# Tuning a nanobody against the flagellar protein FliS

The starting design was a 116-residue nanobody, modelled with its three CDRs and part of its framework against a largely helical face of FliS from Rhodobacterales.

Target sequence: MYIQDQKVHFNDVSDPHTTILIVMKELNKSLRKIADPANPASKVRTEFSKAFTSNYILQSSLDFANGGEIAENLYRLYEYCRQQLLKAFARRTDHNLGTCIVLLDEIIQAWEGIGDKKEG

Starting nanobody: QVQLQESGGGLVQPGGSLRLSCAASGDISRILVVGWYRQSPGKQRELVATITSRGSTNHVYSVKGRFTISRENAKNAWYLQMNSLKPEDTGVYYCHAFLADFENSWGQGTQVTVSS

A model of the two together, with the target as the first chain:
């Protein structure tokens, strides 16, 4: 029997709630940099990779079996954000990343409020 | 189902101020986010600022400290206060609403001209 190397570090287990919050904040930080016309495409190249990755993580994290309408609405929002990112990546200006930014801000605040109550 | 009408554009000298208004009619309860966008001649449309129904705002860097998006207390009008205007702010300013069911509504635009 092979017993070493399958160790789980206790520090490697993250609270899923906190992990999702961090990813939401990282997505929104990248969206703000991408959406600002003062930032040329060369300045924000790595922000696109971060944004697409963060968005994928958020879409993949949804629990449709238990989340119901809330999970469906979040999926629609994340998919909308992905489409606006694709438009911006293609250097189109008819994207609505500004909408994504402020809606994510509100979700982040609501998500933080849930975590704060559980710690209280 | 939601109609938007901009007003308040005009000709102004550099350093001057204008206040744009966006009046909404129809099913206003469906509006989740309002934004101001602008398009200069020969350029692509660009984001200026956004505000949610709960009051969260975002302003692009080039207008931070000069422009302020806000909402009227009665919930059927939004404003863009533009101070310290520059020639590069010249363009057509559009009001945009992001609606429930992910629909979009656009106004027809109002011209802002900052003459040097």
């Amino acid at each position: 029997m092979y017993i070493q190397d399958q160790k789980v570090h206790f520090n490697d287990v993250s609270d899923p709630h906190t992990t999702i919050l961090i990813v939401m904040k990282e997505l929104n930080k990248s969206l703000r940099k991408i959406a600002d016309p003062a930032n040329p495409a060369s300045k924000v190249r790595t922000e696109f990779s971060k944004a697409f990755t963060s968005n994928y993580i958020l879409q993949s994290s949804l629990d449709f079996a238990n989340g119901g309408e809330i999970a469906e609405n979040l999926y629609r929002l994340y998919e909308y954000c992905r489409q606006q990112l694709l438009k911006a990546f293609a250097r189109r200006t008819d994207h609505n990343l500004g909408t994504c930014i402020v809606l994510l801000d509100e979700i982040i605040q609501a998500w933080e409020g849930i975590g704060d109550k559980k710690e209280g | 189902q939601v109609q938007l009408q901009e007003s308040g554009g005009g000709l102004v000298q550099p350093g001057g101020s204008l206040r744009l208004s966006c009046a909404a009619s129809g099913d206003i309860s469906r509006i989740l986010v309002v934004g101001w966008y602008r398009q200069s001649p020969g350029k692509q449309r660009e984001l200026v600022a956004t505000i949610t129904s709960r009051g969260s705002t975002n302003h692009v860097y080039s207008v931070k400290g000069r422009f302020t998006i806000s909402r009227e207390n009665a919930k059927n009008a939004w404003y863009l206060q533009m101070n310290s205007l520059k020639p590069e702010d010249t363009g057509v300013y559009y009001c945009h609403a992001f609606l429930a069911d992910f629909e979009n509504s656009w106004g027809q635009g109002t011209q802002v001209t900052v003459s040097s």

Numbering runs sequentially along each chain, with no antibody scheme applied. All structures and changes in binding described here were computed, not measured.

In the middle of the interface, the binder's Val33, Leu47, Thr50 and Phe98 covered a helix bearing target Gly98, Thr99, Val102 and Leu103. Further along it, CDR2 met target Glu106. CDR3 reached target Arg76, Leu77 and Tyr80 on another helix, while the framework touched target loops at Asp36, Pro37 and Thr93.

## 1. p.Asn104Trp

The binder's Asn104, in CDR3, hydrogen-bonded to target Asn96. The p.Asn104Trp variant's affinity was estimated to be lower than that of the starting design. No reliable binding pose emerged, but a bulky indole may have been a poor substitute for a small amide beside this loop.

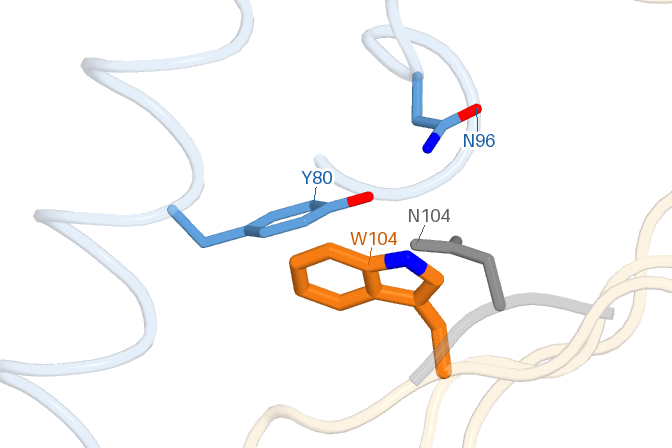
The p.Asn104Trp change near target Tyr80 and Asn96, with the old side chain gray, the new one orange and target residues blue. Only one of the repeated predictions is pictured each time, with dashes for its possible hydrogen bonds; a bond that most other predictions lack is treated as absent in the text.

## 2. p.Asn104Ala

Here the same asparagine, the partner of target Asn96, was cut back to a methyl group. The variant was expected to bind more weakly than the starting design, and its placement was uncertain. Since small and large replacements both suffered, losing the amide seemed a better explanation than crowding alone.

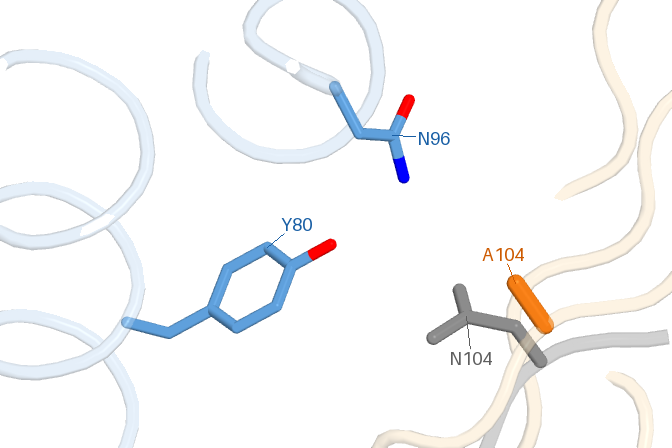
The p.Asn104Ala change with target Tyr80 and Asn96.

## 3. p.Asn104Arg

Arginine offered a long, charged hydrogen-bond donor in place of the amide facing target Asn96. Predicted affinity went down, again without a dependable pose. Being polar was apparently not enough; reach and geometry probably mattered too.

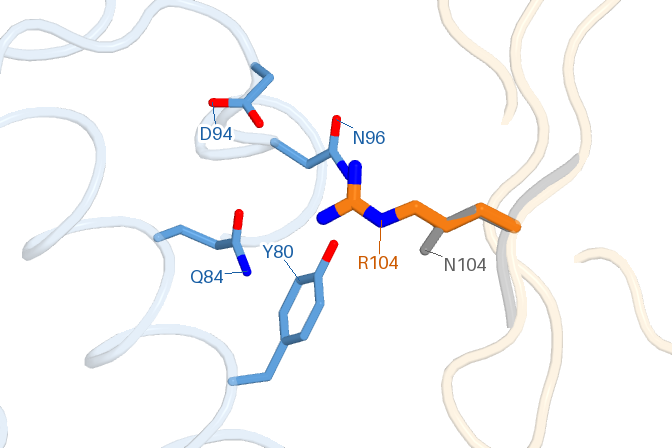
The p.Asn104Arg variant laid onto the earlier pose, with target Tyr80, Gln84, Asp94 and Asn96.

## 4. p.Thr50Met

The binder's Thr50, in CDR2, rested against target Gly98 and Val102. With p.Thr50Met, modelled binding worsened, and the complex could not be placed with confidence. A glycine lets a partner come very close to a helix, so there may have been little room for methionine's longer chain.

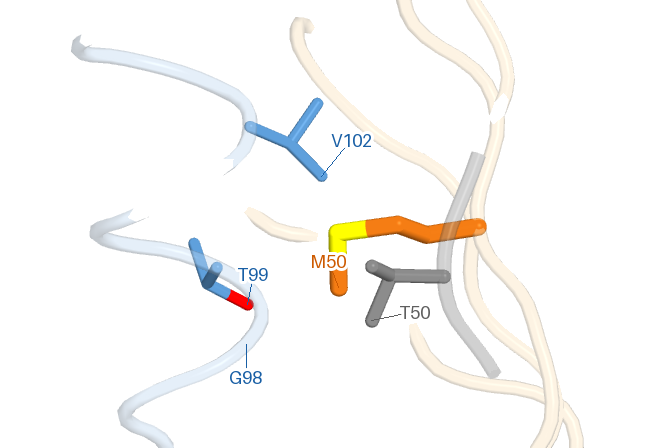
The p.Thr50Met change with target Gly98, Thr99 and Val102.

## 5. p.Phe102Tyr

The binder's Phe102, in CDR3, lay against target Arg76, Leu77 and Tyr80. In the calculations, p.Phe102Tyr appeared to boost binding, and it became the best design so far.

Tyrosine stayed against target Arg76 and Tyr80 but no longer packed on Leu77. Its hydroxyl may have suited these partly polar surroundings, although the contacts in this model did not explain the gain.

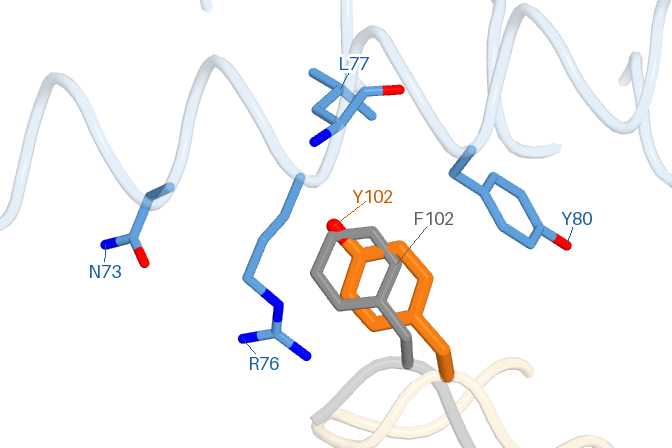
The p.Phe102Tyr change with target Asn73, Arg76, Leu77 and Tyr80.

## 6. p.Asn104Asp

On the Tyr102 background, the binder's Asn104, hydrogen-bonded to target Asn96, was swapped for its acidic look-alike. This variant was predicted to bind more loosely than the best design so far.

Asp104 bonded to target Tyr80 instead. Binder Gln44 also lost touch with target Thr93, as did binder Val60 with target Pro37. Aspartate cannot donate a side-chain hydrogen bond, which may explain why matching asparagine's shape was insufficient.

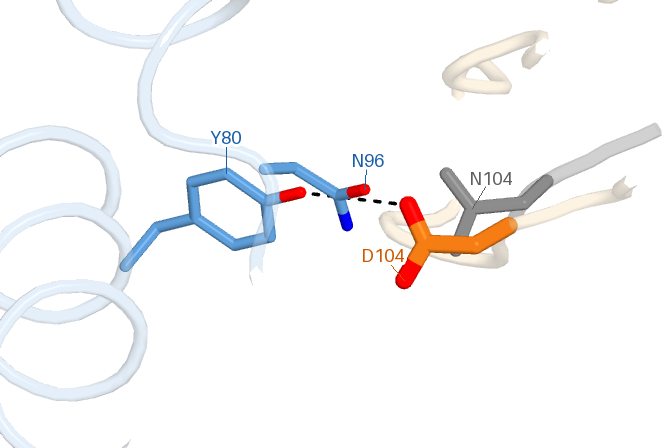
The p.Asn104Asp change with target Tyr80 and Asn96.

## 7. p.Thr52Ser

The binder's Thr52, in CDR2, touched target Val102 and Glu106 and hydrogen-bonded to the latter. The p.Thr52Ser variant's affinity was estimated to be far higher than that of the best design so far, and it was carried forward along with Tyr102.

Serine kept those contacts while its neighbours rearranged. Binder Arg54 gained a backbone hydrogen bond with target Glu106, and binder Ser56 left Glu106 to touch and hydrogen-bond with target Asp105. Removing a methyl while keeping the hydroxyl probably let CDR2 settle better against this acidic stretch.

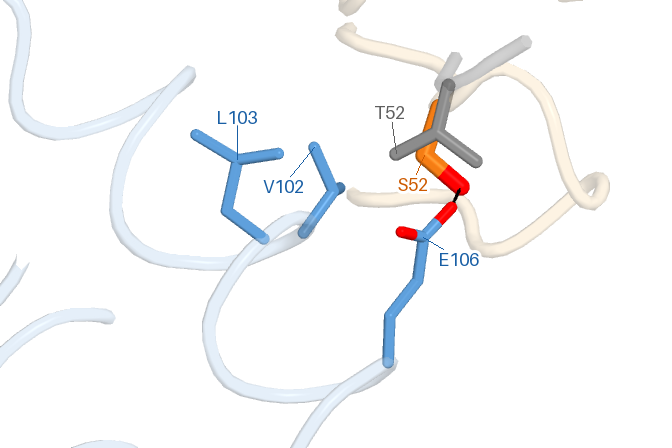
The p.Thr52Ser change with target Val102, Leu103 and Glu106.

## 8. p.Tyr102Arg

In the updated model, the binder's Tyr102 lay against target Arg76 and Tyr80 and also hydrogen-bonded to the backbone of target Leu77. The p.Tyr102Arg variant was expected to bind much more weakly than the best design so far. Only the Tyr80 contact survived. Besides removing the ring, the change put a positive charge near target Arg76, which was probably unfavorable.

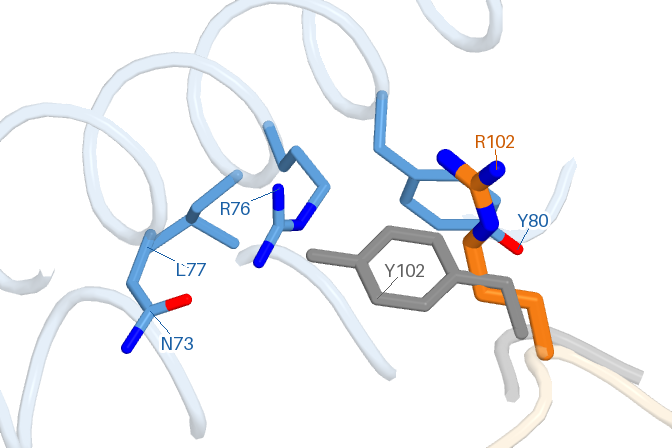
The p.Tyr102Arg change with target Asn73, Arg76, Leu77 and Tyr80.

## 9. p.Thr50His

By now, the binder's Thr50 hydrogen-bonded to the backbone of target Gly98, besides fitting against Gly98 and Val102. Predicted affinity for p.Thr50His fell sharply, and no trustworthy pose was found. As with methionine, the likely trouble was extra bulk in a close fit, together with loss of the hydroxyl.

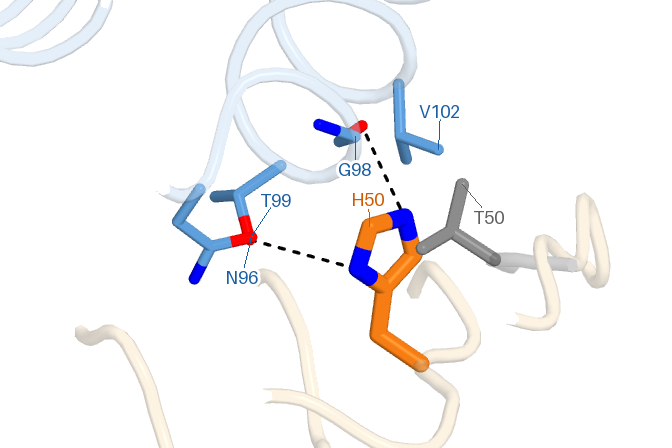
The p.Thr50His change with target Asn96, Gly98, Thr99 and Val102.

## 10. p.Ser56Arg

The binder's Ser56, in CDR2, touched target Val102 and Asp105 and hydrogen-bonded to Asp105 and Gln109. With p.Ser56Arg, modelled binding held about level, so serine stayed.

Arginine formed a salt bridge with target Asp105 and lay along Asp105, Glu106 and Gln109. The ion pair may only have offset serine's lost interactions, since charged groups pay a price for shedding water.

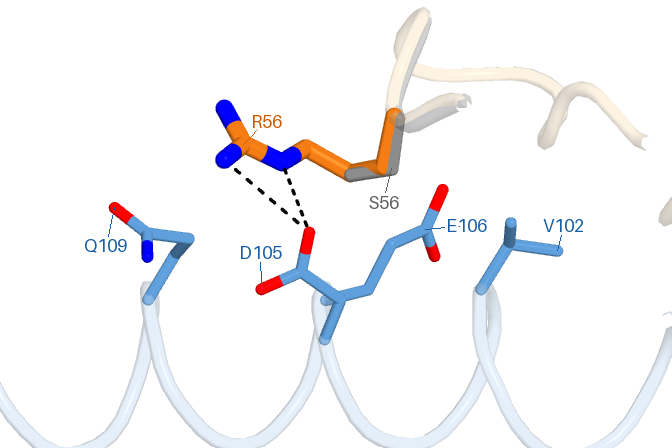
The p.Ser56Arg change with target Val102, Asp105, Glu106 and Gln109.

## 11. p.Tyr102Val

Valine replaced the binder tyrosine that met target Arg76, Tyr80 and the Leu77 backbone. In the calculations, this appeared to compromise binding severely. Val102 reached only target Tyr80, suggesting that a short, branched hydrophobe could supply neither the ring's coverage nor any polar compensation.

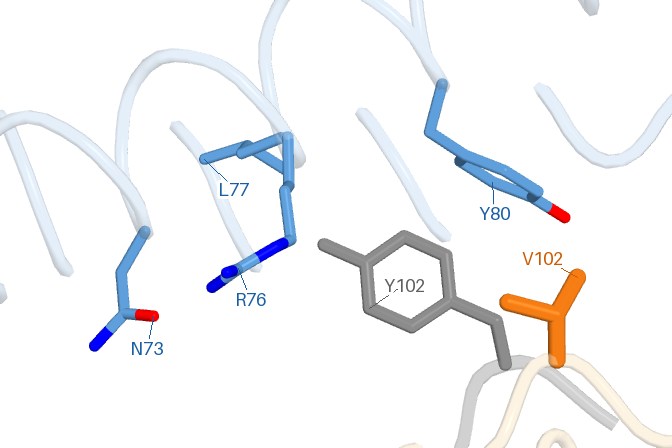
The p.Tyr102Val change with target Asn73, Arg76, Leu77 and Tyr80.

## 12. p.Ser52Lys

The binder's Ser52 sat against target Val102 and hydrogen-bonded to target Glu106. The p.Ser52Lys variant was predicted to bind far more loosely than the best design so far, and its pose was unresolved. Lysine complemented the nearby acids in charge, but was probably too long for a site that preferred serine even to threonine.

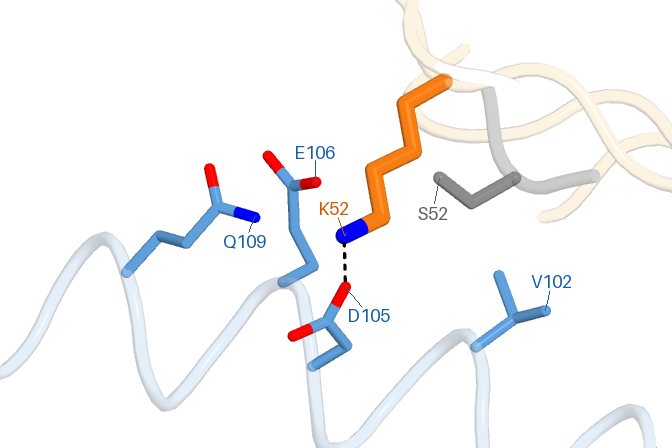
The p.Ser52Lys change with target Val102, Asp105, Glu106 and Gln109.

## 13. p.Phe98Tyr

The binder's Phe98, in CDR3, nestled among target Tyr80, Thr99 and Leu103. The p.Phe98Tyr variant's affinity was estimated to be far below that of the best design so far.

The nanobody shifted, leaving Tyr98 against target Arg32, Ile101, Val102 and Asp105. Binder Ser52 lost its packing on target Glu106, binder Arg54 lost its backbone hydrogen bond there, and binder Gln44 left target Thr93. The original, mostly nonpolar niche probably could not accommodate a hydroxyl, although the same swap had helped at binder position 102.

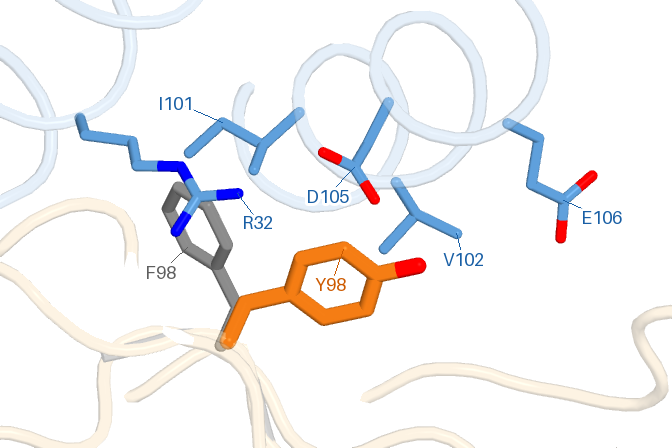
The p.Phe98Tyr change, with the old binder laid onto the variant's pose, near target Arg32, Ile101, Val102, Asp105 and Glu106.

## 14. p.Ser52Val

Valine replaced the binder serine that touched target Val102 and bonded to target Glu106. Much weaker binding was expected than for the best design so far, and the model gave no firm pose. Valine restored threonine-like branching without a hydroxyl, so it probably spoiled both the fit and the hydrogen bond.

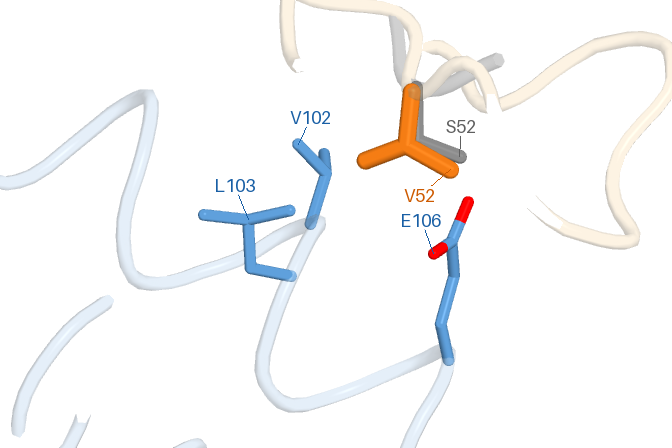
The p.Ser52Val variant laid onto the earlier pose, with target Val102, Leu103 and Glu106.

## 15. p.Tyr102Asp

This change put a small acid in place of the binder ring contacting target Arg76, Leu77 and Tyr80. Predicted affinity stayed about the same, and tyrosine was retained.

Asp102 touched only target Tyr80, just as arginine and valine had, so contacts did not explain the difference. Longer-range attraction to target Arg76 might have compensated, though no salt bridge appeared. A ring was evidently not essential here.

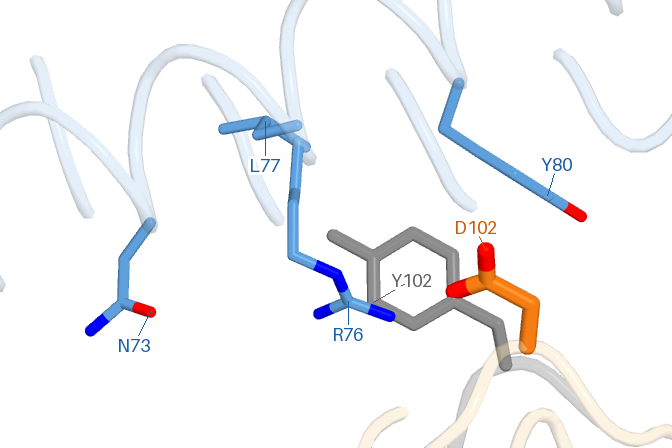
The p.Tyr102Asp change with target Asn73, Arg76, Leu77 and Tyr80.

## 16. p.Ser56Val

Valine removed the hydroxyl of binder Ser56, which bonded to target Asp105 and Gln109 beside Val102. Modelled binding was essentially unchanged, and serine again stayed. Val56 rested on target Val102, Asp105 and Glu106. With arginine also tolerated, this looked like an accommodating edge position whose hydrogen bonds were replaceable.

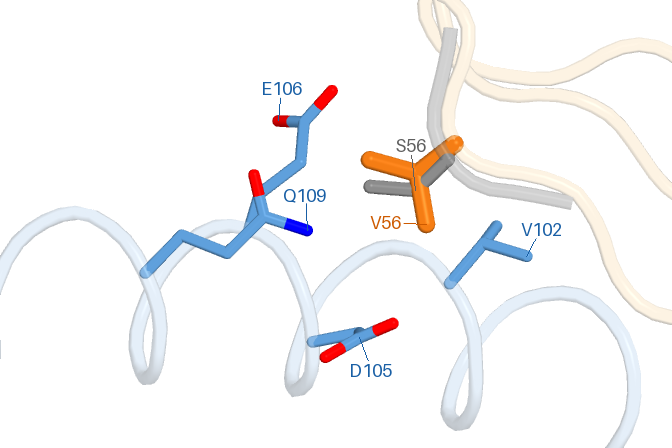
The p.Ser56Val change with target Val102, Asp105, Glu106 and Gln109.

## 17. p.His96Gly

The binder's His96, at the base of CDR3, only grazed target Asn96 and Thr99. In the calculations, p.His96Gly appeared to weaken binding.

Glycine made no consistent target contact, and the framework contacts rearranged. Binder Gln44 moved from target Thr93 to Asp94, and binder Tyr61 came against target Asp36 and Pro37, while binder Glu46 lost target Pro37 and binder Val60 lost target Asp36. The histidine may have been supporting the binder's own shape.

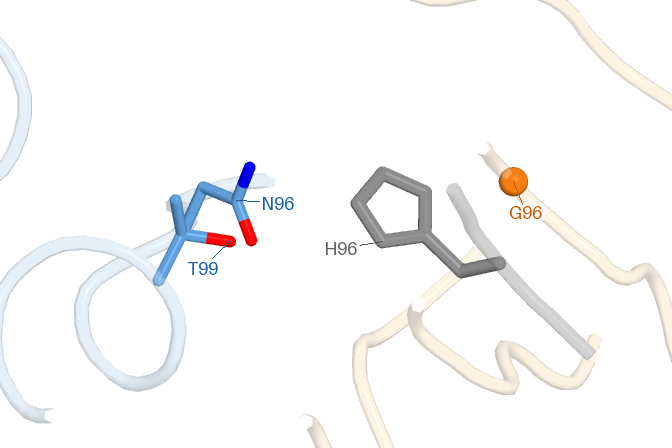
The p.His96Gly change with target Asn96 and Thr99.

## 18. p.Arg54Tyr

The binder's Arg54, in CDR2, lay against target Glu106 and made a backbone hydrogen bond with it. The p.Arg54Tyr variant was predicted to bind much more loosely than the best design so far, with no convincing pose. Losing positive charge beside the acid, or disturbing the loop with a rigid ring, could have been responsible.

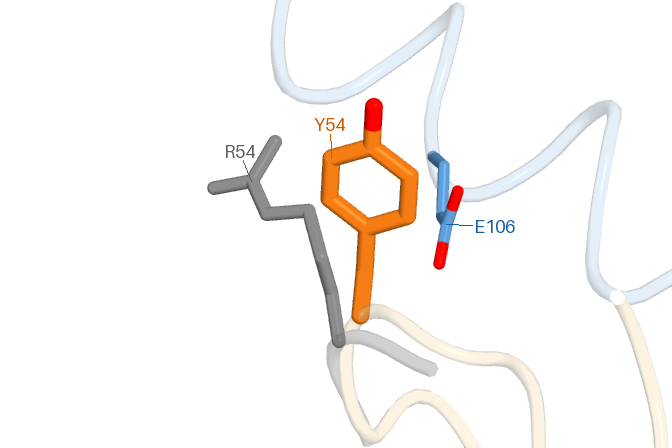
The p.Arg54Tyr variant laid onto the earlier pose, with target Glu106.

## 19. p.Ser53Ala

The binder's Ser53, in CDR2, just brushed target Glu106. The p.Ser53Ala variant's affinity was estimated to be close to that of the best design so far, so the change was not kept. Alanine made similarly slight contact, suggesting that this hydroxyl contributed little.

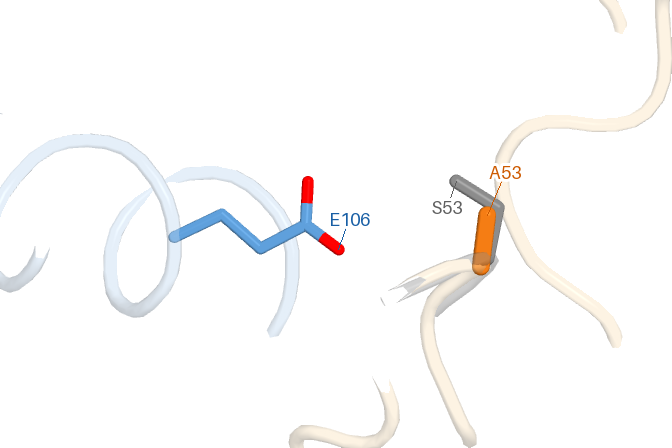
The p.Ser53Ala change with target Glu106.

## The final design and what this target wants

The best design overall was p.Thr52Ser/p.Phe102Tyr, with a confidently modelled interface and far better predicted binding than the start.

Final nanobody: QVQLQESGGGLVQPGGSLRLSCAASGDISRILVVGWYRQSPGKQRELVATISSRGSTNHVYSVKGRFTISRENAKNAWYLQMNSLKPEDTGVYYCHAFLADYENSWGQGTQVTVSS

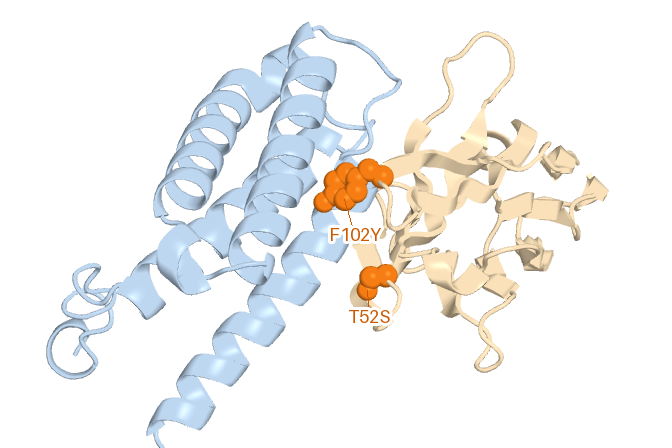
The final complex, with the target pale blue, the binder pale orange and the side chains that differ from the start as orange spheres.

The predictions favored a close fit along the target helix from Gly98 to Glu106. That meant small hydroxyl-bearing residues on the binder: threonine at 50 against target Gly98, and serine at 52 against target Glu106, with binder Arg54 alongside. Binder position 98 favored phenylalanine over tyrosine among target Tyr80, Thr99 and Leu103.

Near target Arg76 and Tyr80, binder position 102 favored tyrosine, with aspartate about equal. Binder Asn104 outperformed every replacement tried, and binder His96 was worth keeping despite its slight contact. Binder positions 53 and 56 tolerated the changes tested.

The predictions argued against extra bulk at binder positions 50 and 52, tyrosine at 54 or 98, and arginine or valine at 102. Simply aiming new positive charge at target Asp105 and Glu106 brought no predicted gain; the largest came from removing a single methyl group.